# Side-chain replacements in a minibinder against an IS200-like transposase domain

The surface covered by the binder comprised a helical face of the target, bearing both charged and nonpolar side chains, and neighbouring loops that led into a short strand. The target was a transposase IS200-like domain-containing protein from Tissierellia, and the binder was a 63-residue minibinder. All structures and effects described here were computed, and none was confirmed by experiment.

Target sequence: MTHRTHMRLQSFDYGSHYSYFVTICTYKRYHAFGKISENGFVPIIPEIQKIFTETIDEILKEYPGIEFDNAVMMPDHIHLLITNISDNNIPLGDIVASFKIRLTKKYGYLVKQRKIPPYKHKLLQKNYYDHIITDDDDYDKTYDYITNNPISWWLRHGDSK

Starting binder, the initial running best: SEEDDDEDDDGDPNQRQDPRLMAKALKRMIRRGEITLEEGIEFARELRGRKDAEWVIEELRKL

Predicted structure:
């Protein structure tokens, strides 16, 4: 049993879940965050992984009713599984905007410190992709997709690396 | 020149992140002292592109 049902709070009426699968891509799909090895995601430097987790922590503090049920950073994109367990209808775009600003700020600081090379033009694409999760099967498949993203990437590209 | 707005790679031009939510997030961070007004203006330019950032920047200057 690799996963039991990934339970989320079903506190909002009608049995529906306010969960979203969000994808944020780098500008031109540049590999701004790192690479994939046989052992998973390898950030350009360890601080790249740190700024990712710090950004998540700051969003959780900013929006007390939000949970990140799963998350992954890939070389050219980020996947987030976000659940809103509050009584407030927080717009997803507000959360994503704050996430992008905070991550860009932290990444920019690493560039200023000359720890990583500067990116060309911008770090992240202007628009993001989202998918509203409406049932438990979709939730479980999305959760597993995020967990397995590094492995799936490696299987798709690994023999050329 | 990095001054060019390269809108070609930002996905569907009809599906842009809502500038009102971007402005709201930036204003919140400025009010909390997490970023300065100047930093907020720079983030607006980067995250929206120079052309699309003008409305957001005008909103920030109202703080």
């Amino acid at each position: 049993m690799t996963h039991r049902t990934h339970m989320r709070l079903q506190s909002f009426d009608y049995g529906s879940h306010y969960s979203y699968f969000v994808t944020i891509c780098t500008y031109k799909r540049y590999h701004a965050f790192g690479k994939i090895s046989e052992n998973g995601f390898v950030p350009i430097i360890p601080e790249i992984q740190k700024i990712f987790t710090e950004t998540i922590d700051e969003i959780l503090k900013e929006y007390p009713g939000i949970e990140f049920d799963n998350a992954v950073m890939m070389p050219d994109h980020i996947h987030l599984l976000i659940t809103n367990i509050s009584d407030n209808n927080i717009p997803l775009g507000d959360i994503v905007a704050s996430f992008k600003i905070r991550l860009t700020k932290k990444y920019g600081y690493l560039v200023k410190q000359r720890k990583i090379p500067p990116y060309k033009h911008k770090l992240l694409q202007k628009n993001y992709y989202d998918h509203i999760i409406t049932d438990d099967d979709d939730y479980d498949k999305t959760y597993d997709y995020i967990t397995n993203n590094p492995i799936s990437w490696w299987l798709r590209h690994g023999d050329s690396k | 020149s990095e001054e060019d707005d390269d809108e070609d790679d930002d996905g569907d031009p009809n599906q842009r992140q809502d500038p009102r939510l971007m402005a709201k997030a930036l204003k919140r961070m400025i009010r909390r002292g997490e970023i300065t007004l100047e930093e907020g203006i720079e983030f607006a330019r980067e995250l929206r592109g120079r052309k699309d950032a003008e409305w957001v920047i005008e909103e920030l200057r109202k703080l």

## K24E

Under K24E, predicted binding was worse. Binder Lys24, in helix 2, had formed a salt bridge with target Asp94, whereas the variant could not be placed reliably on the target. Two facing carboxylates probably repelled each other, and Lys24 was kept.

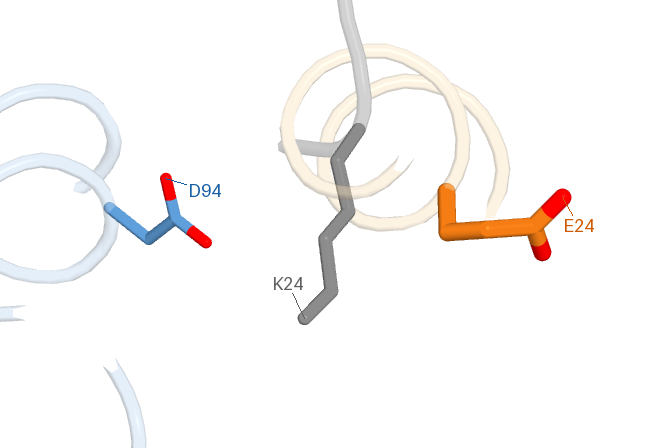
K24E beside target Asp94, with the old side chain in gray, the new one in orange and the target in blue. The close-ups each come from a single predicted structure, whose polar contacts are dashed; the text follows the consensus of the predictions, so the two can differ.

## M29L

The prediction for M29L was that binding stayed flat. In helix 2, binder Met29 had rested against target Ile101 and Arg102, while leucine retained only Ile101. Binder Gln15 also gained contact with target Asp130. A shorter hydrophobic residue seemed adequate, but it was not adopted.

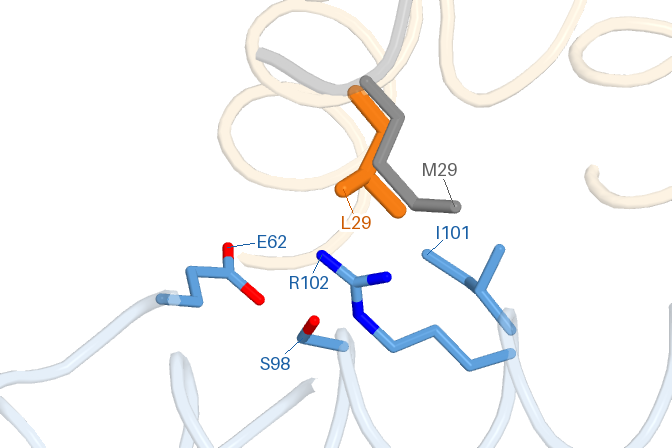
M29L with target Glu62, Ser98, Ile101 and Arg102.

## D9I, A25H and R28Y

With D9I, A25H and R28Y together, modelled binding came out weaker than for the running best. Binder Asp9, in helix 1, had contacted target Tyr27 and the Lys28 backbone. In helix 2, Ala25 had lain against target Ala97, and Arg28 had paired with target Glu62 and Asp94 while hydrogen-bonding to Tyr63. Losing those salt bridges was a plausible cost, but no dependable complex emerged and no single replacement could be blamed. All three were discarded.

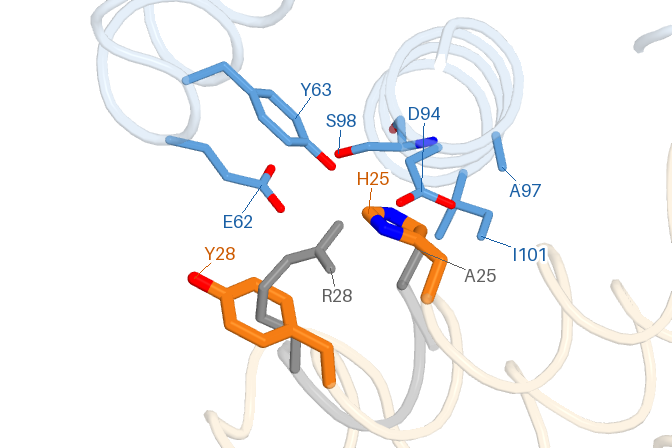
A25H and R28Y with target Glu62, Tyr63, Asp94 and Ala97 among the surrounding residues.

## Q17F

The next replacement, Q17F, was predicted to hurt binding. Binder loop residue Gln17 had hydrogen-bonded to the backbone of target Gly93, nestled against Ala97 and Tyr128, and bonded through its own backbone to Asn127. The variant's placement was uncertain, perhaps because a bulky ring could not reproduce the amide's hydrogen bonding. Gln17 stayed.

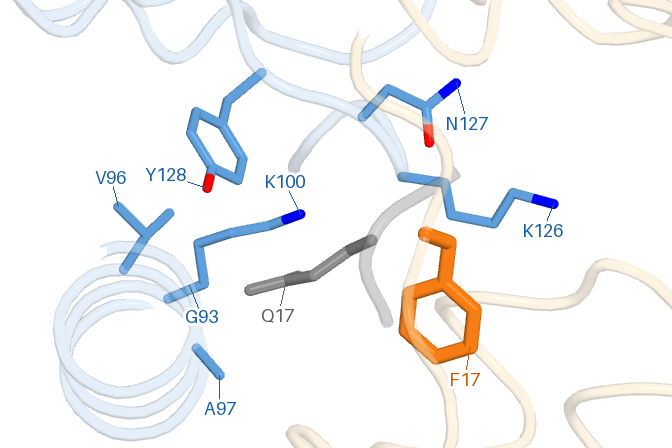
Q17F with nearby target residues, including Gly93, Ala97, Asn127 and Tyr128.

## P13A

P13A was favorable for predicted binding and entered the running best. Binder Pro13, in the same loop, had made no lasting target contact, whereas alanine settled against target Asn127 and Tyr128. Binder Gln15 also gained packing and a hydrogen bond with target Asp130. Removing the proline ring may have freed the backbone to follow the target more closely.

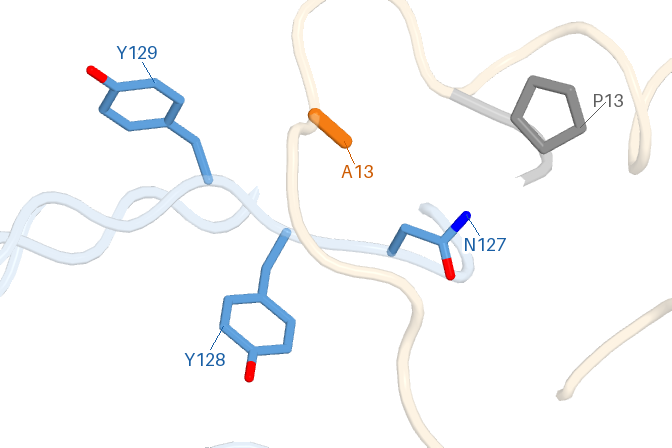
P13A near target Asn127, Tyr128 and Tyr129, with the old binder superimposed on the new pose.

## G49S

When introduced into this binder, G49S severely impaired predicted binding and was rejected. Binder Gly49, in the loop after helix 3, had no persistent target contact, and the variant gave no reliable complex, so contacts did not explain the loss. The turn may have required backbone angles that favor glycine.

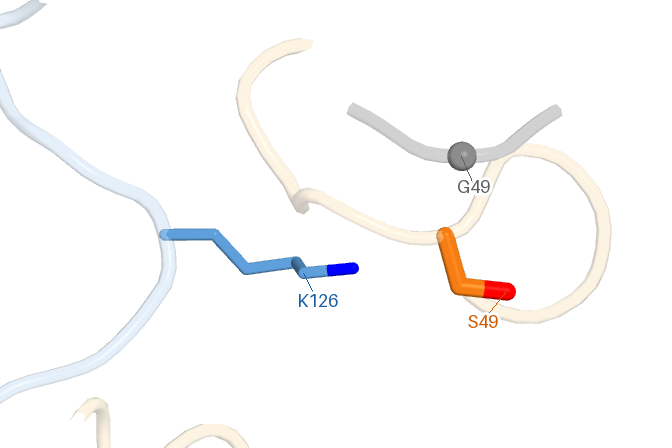
G49S near target Lys126, with the variant superimposed on the earlier pose.

## E58R

Under E58R, computed binding was essentially unaffected. Neither side chain at this helix 4 position engaged the target, which probably explained why charge reversal was tolerated. Binder Asp8 gained contact with target Lys126, but the running best stood.

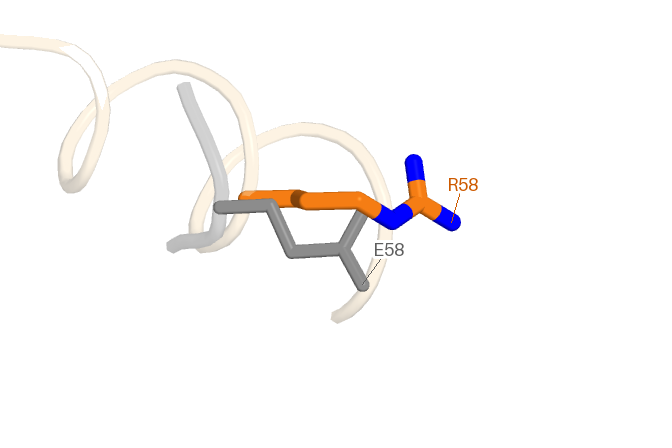
E58R, with no target residue close enough to be drawn.

## K24E with Ala13 present

The prediction for K24E, now in the Ala13 background, was that binding fell sharply. The replacement again removed the lysine that paired with target Asp94 and left the binder without a credible placement, consistent with repulsion between acids. It was again dropped.

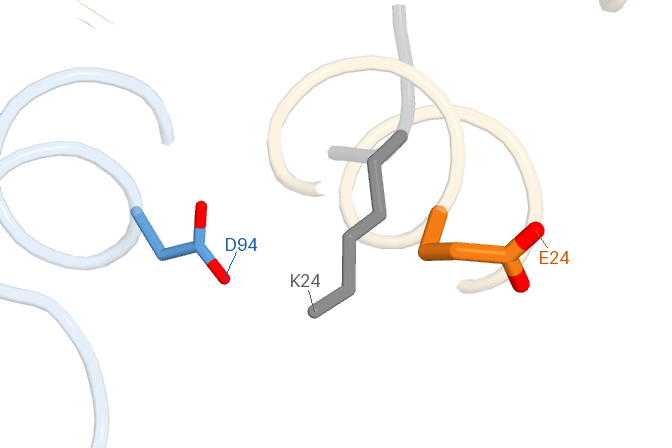
K24E in the Ala13 binder, beside target Asp94.

## N14M

With N14M, predicted binding came out weaker than for the running best. Binder loop residue Asn14 had shared a backbone hydrogen bond with target Tyr128, touched Tyr129 and bonded to the Asp130 backbone. Methionine lay against target Asn127, Tyr128 and Tyr129 without those bonds, and binder Ala13 lost its packing. Nonpolar contact apparently could not replace the polar pairing, so Asn14 remained.

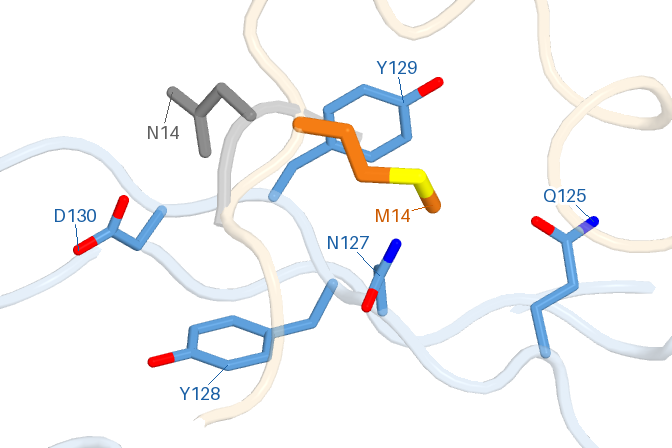
N14M with target Gln125 and Asn127 through Asp130.

## A25L

A25L, in turn, was expected to hurt binding. Binder Ala25 had only grazed the target helix, whereas leucine pressed against target Ala97, Ser98 and Ile101. The added contact did not account for the loss, although a larger residue may have crowded the two helices. Alanine was retained.

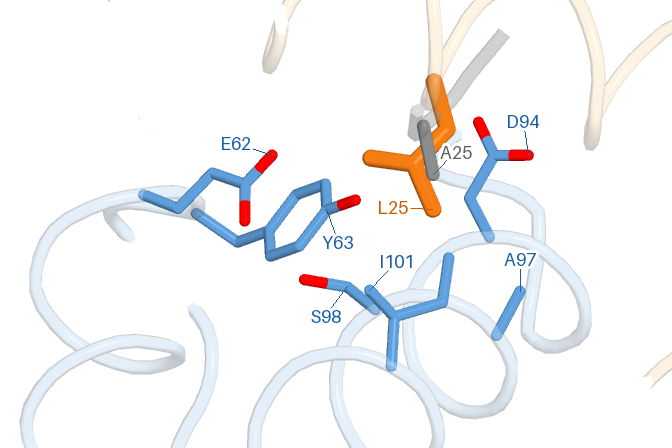
A25L facing target residues that include Asp94, Ala97, Ser98 and Ile101.

## R32K

R32K was roughly neutral for modelled binding and was not carried forward. In helix 2, binder Arg32 had formed a salt bridge with target Glu62 while lying near the positive target Arg102. Lysine did neither, so the lost attraction and relieved repulsion may have cancelled. New contacts elsewhere, including binder Asp12 with target Arg29, could also have compensated.

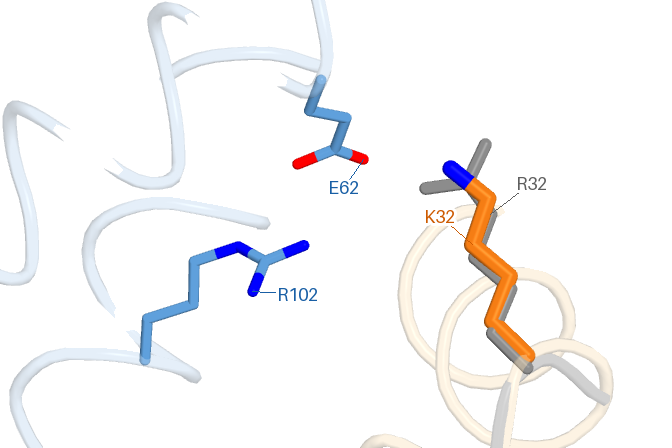
R32K with target Glu62 and Arg102.

## D10L

When introduced into the running best, D10L greatly impaired predicted binding and was set aside. Binder Asp10, in helix 1, had merely brushed target Gln125, and the variant could not be positioned with confidence. So slight a contact left the size of the loss unexplained.

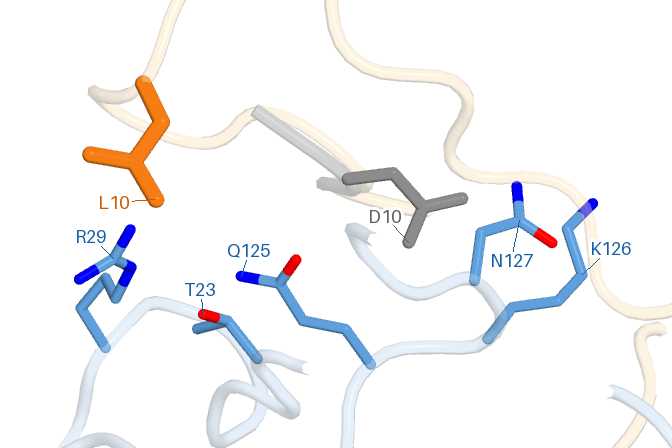
D10L superimposed on the earlier pose, near target Thr23, Arg29 and Gln125 through Asn127.

## L47D

Under L47D, predicted binding was far better, and the variant became the running best. In helix 3, binder Leu47 had scarcely reached target Lys126. Aspartate formed a salt bridge with target Lys100 and bonded through its backbone to Lys122, suggesting that an acid suited this lysine-rich patch. Elsewhere, binder Asp12 paired with target Arg29, although binder Leu21 lost contact with target Asp94 and binder Arg48 now lay near the like charge of target Lys100.

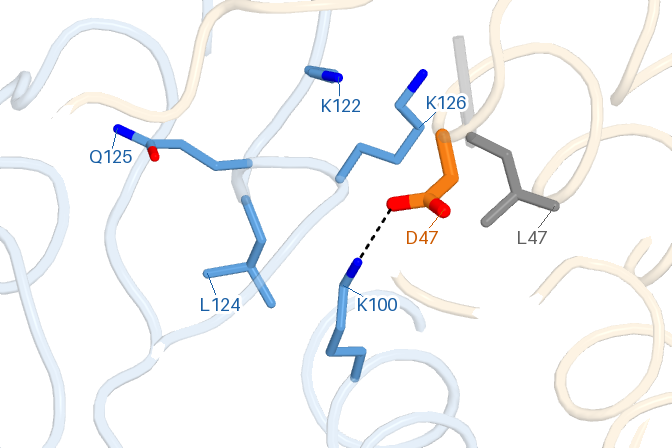
L47D with target Lys100, Lys122, Leu124, Gln125 and Lys126.

## R48M

For R48M, the prediction was that binding rose. Binder loop residue Arg48 had leaned on target Lys126 with its charge close to Lys100, while methionine only skimmed Lys126. Relief of repulsion was the likely benefit, although contacts also shifted around binder Asp9, Asp10 and Gln17. Met48 was carried forward.

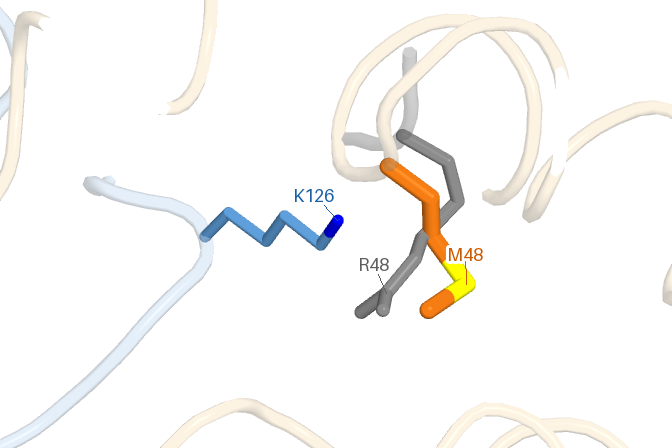
R48M beside target Lys126.

## E7A, D8V and D47L

With E7A, D8V and D47L together, computed binding came out stronger than for the running best, and all three were adopted. Binder positions 7 and 8, in helix 1, had no stable target contact before or after. The restored Leu47 exchanged the aspartate's polar contacts for packing against target Lys100 and Ile101, and binder Gln17 gained a hydrogen bond to Lys100. An acid at position 47 may have mattered less once Arg48 was gone, but the helix 1 changes could equally have masked a cost of the reversion.

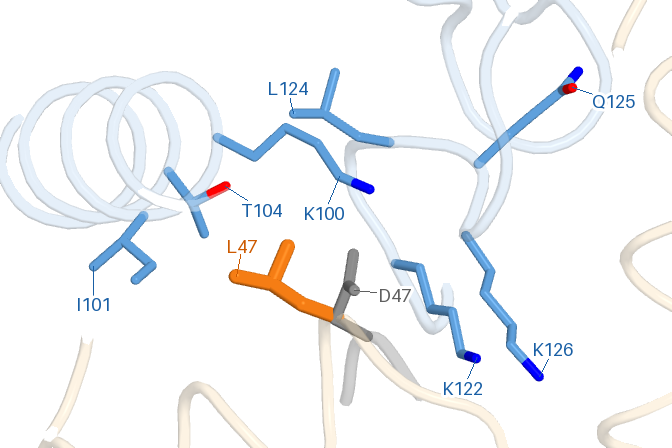
D47L with target residues including Lys100, Ile101, Thr104 and Lys122.

## R28W

The next replacement, R28W, hurt predicted binding and was not kept. Binder Arg28 had linked target Glu62, Asp94 and Tyr63, whereas tryptophan offered only a hydrogen bond to Glu62. Binder Gln17 and Leu21 also lost contacts nearby. This acidic patch appeared to prefer a cation to an aromatic ring, in keeping with the earlier variant containing R28Y.

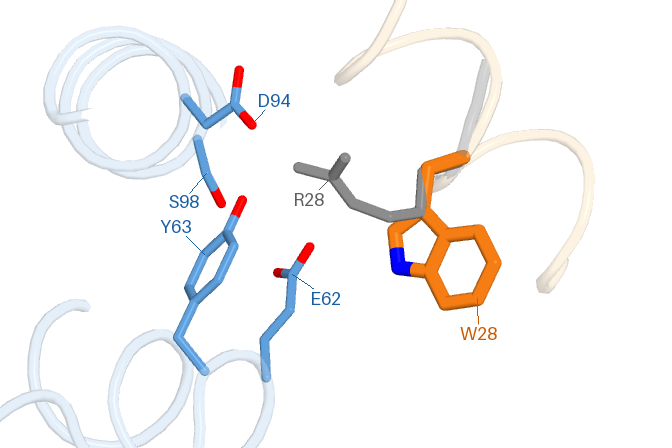
R28W with target Glu62, Tyr63, Asp94 and Ser98.

## Q15W

Q15W was unfavorable for modelled binding. Tryptophan preserved this binder loop position's backbone bond to target Tyr128 and its packing with Tyr128 and Asp130, but lacked glutamine's hydrogen bond to Asp130. Bonds from binder Asn14 to target Tyr128 and from binder Gln17 to target Lys100 also disappeared, suggesting a wider disturbance of the loop. Gln15 was retained.

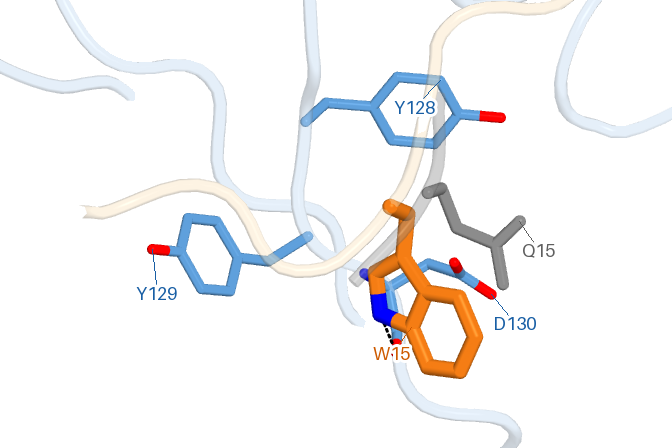
Q15W with target Tyr128, Tyr129 and Asp130.

## E46M

When introduced into this binder, E46M had no appreciable effect on predicted binding. In helix 3, binder Glu46 had hydrogen-bonded to target Tyr119 and the Leu123 backbone while lying against Tyr119 and Lys122. Methionine instead contacted target Thr104 and Tyr119, and this packing may have offset the lost bonds. The running best was unchanged.

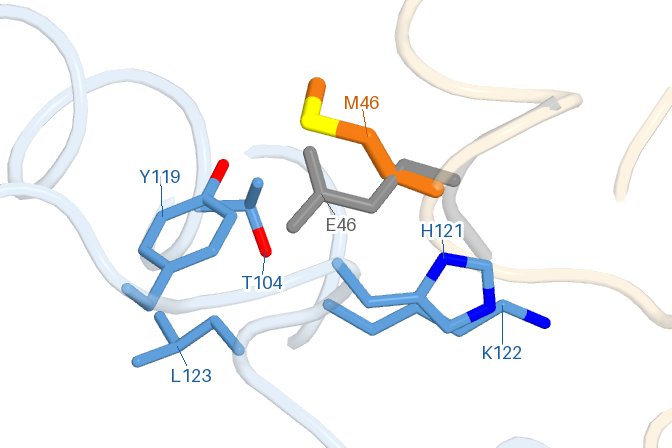
E46M with target Thr104, Tyr119, His121, Lys122 and Leu123.

## E7A, D8V, P13A and R48M in combination

The best design overall carried E7A, D8V, P13A and R48M, with position 47 returned to leucine. Its predicted binding was far better than that of the starting binder, and its interface was modelled with confidence.

Final sequence: SEEDDDAVDDGDANQRQDPRLMAKALKRMIRRGEITLEEGIEFARELMGRKDAEWVIEELRKL

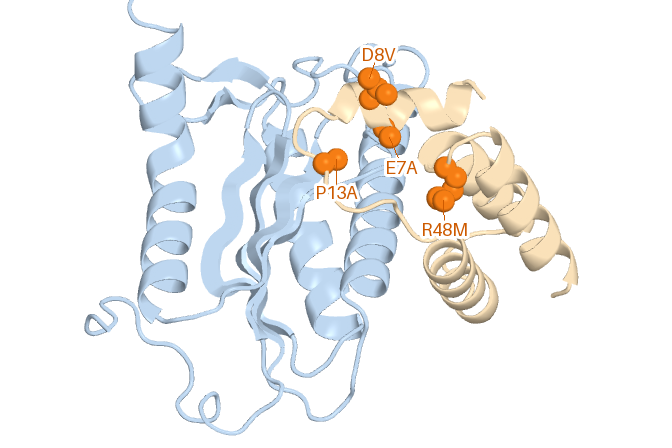
The whole final complex, with the target in pale blue, the binder in pale orange and side chains differing from the start as orange spheres.

## Preferences of the target surface

The predictions favored a nonpolar centre, with binder Met22, Leu26, Met29, Phe43 and Leu47 gathered around target Ile101. Beside it, they favored positive residues at binder positions 24 and 28, facing the acidic patch of target Asp94 and Glu62, and a small residue at 25. Along target Asn127 to Asp130, they preferred a binder loop with alanine at 13 and hydrogen-bonding amides at 14, 15 and 17. Near target Lys100, neutral methionine was preferred to arginine at binder position 48, while the choice between aspartate and leucine at 47 may have depended on context.

Binder positions 29, 32, 46 and 58 tolerated the replacements tried. The predictions argued against an acid at 24, extra bulk at 25, an aromatic at 28 and large hydrophobic residues in place of the loop amides. They also strongly favored keeping binder Asp10 and Gly49, although neither had shown much target contact when it was replaced.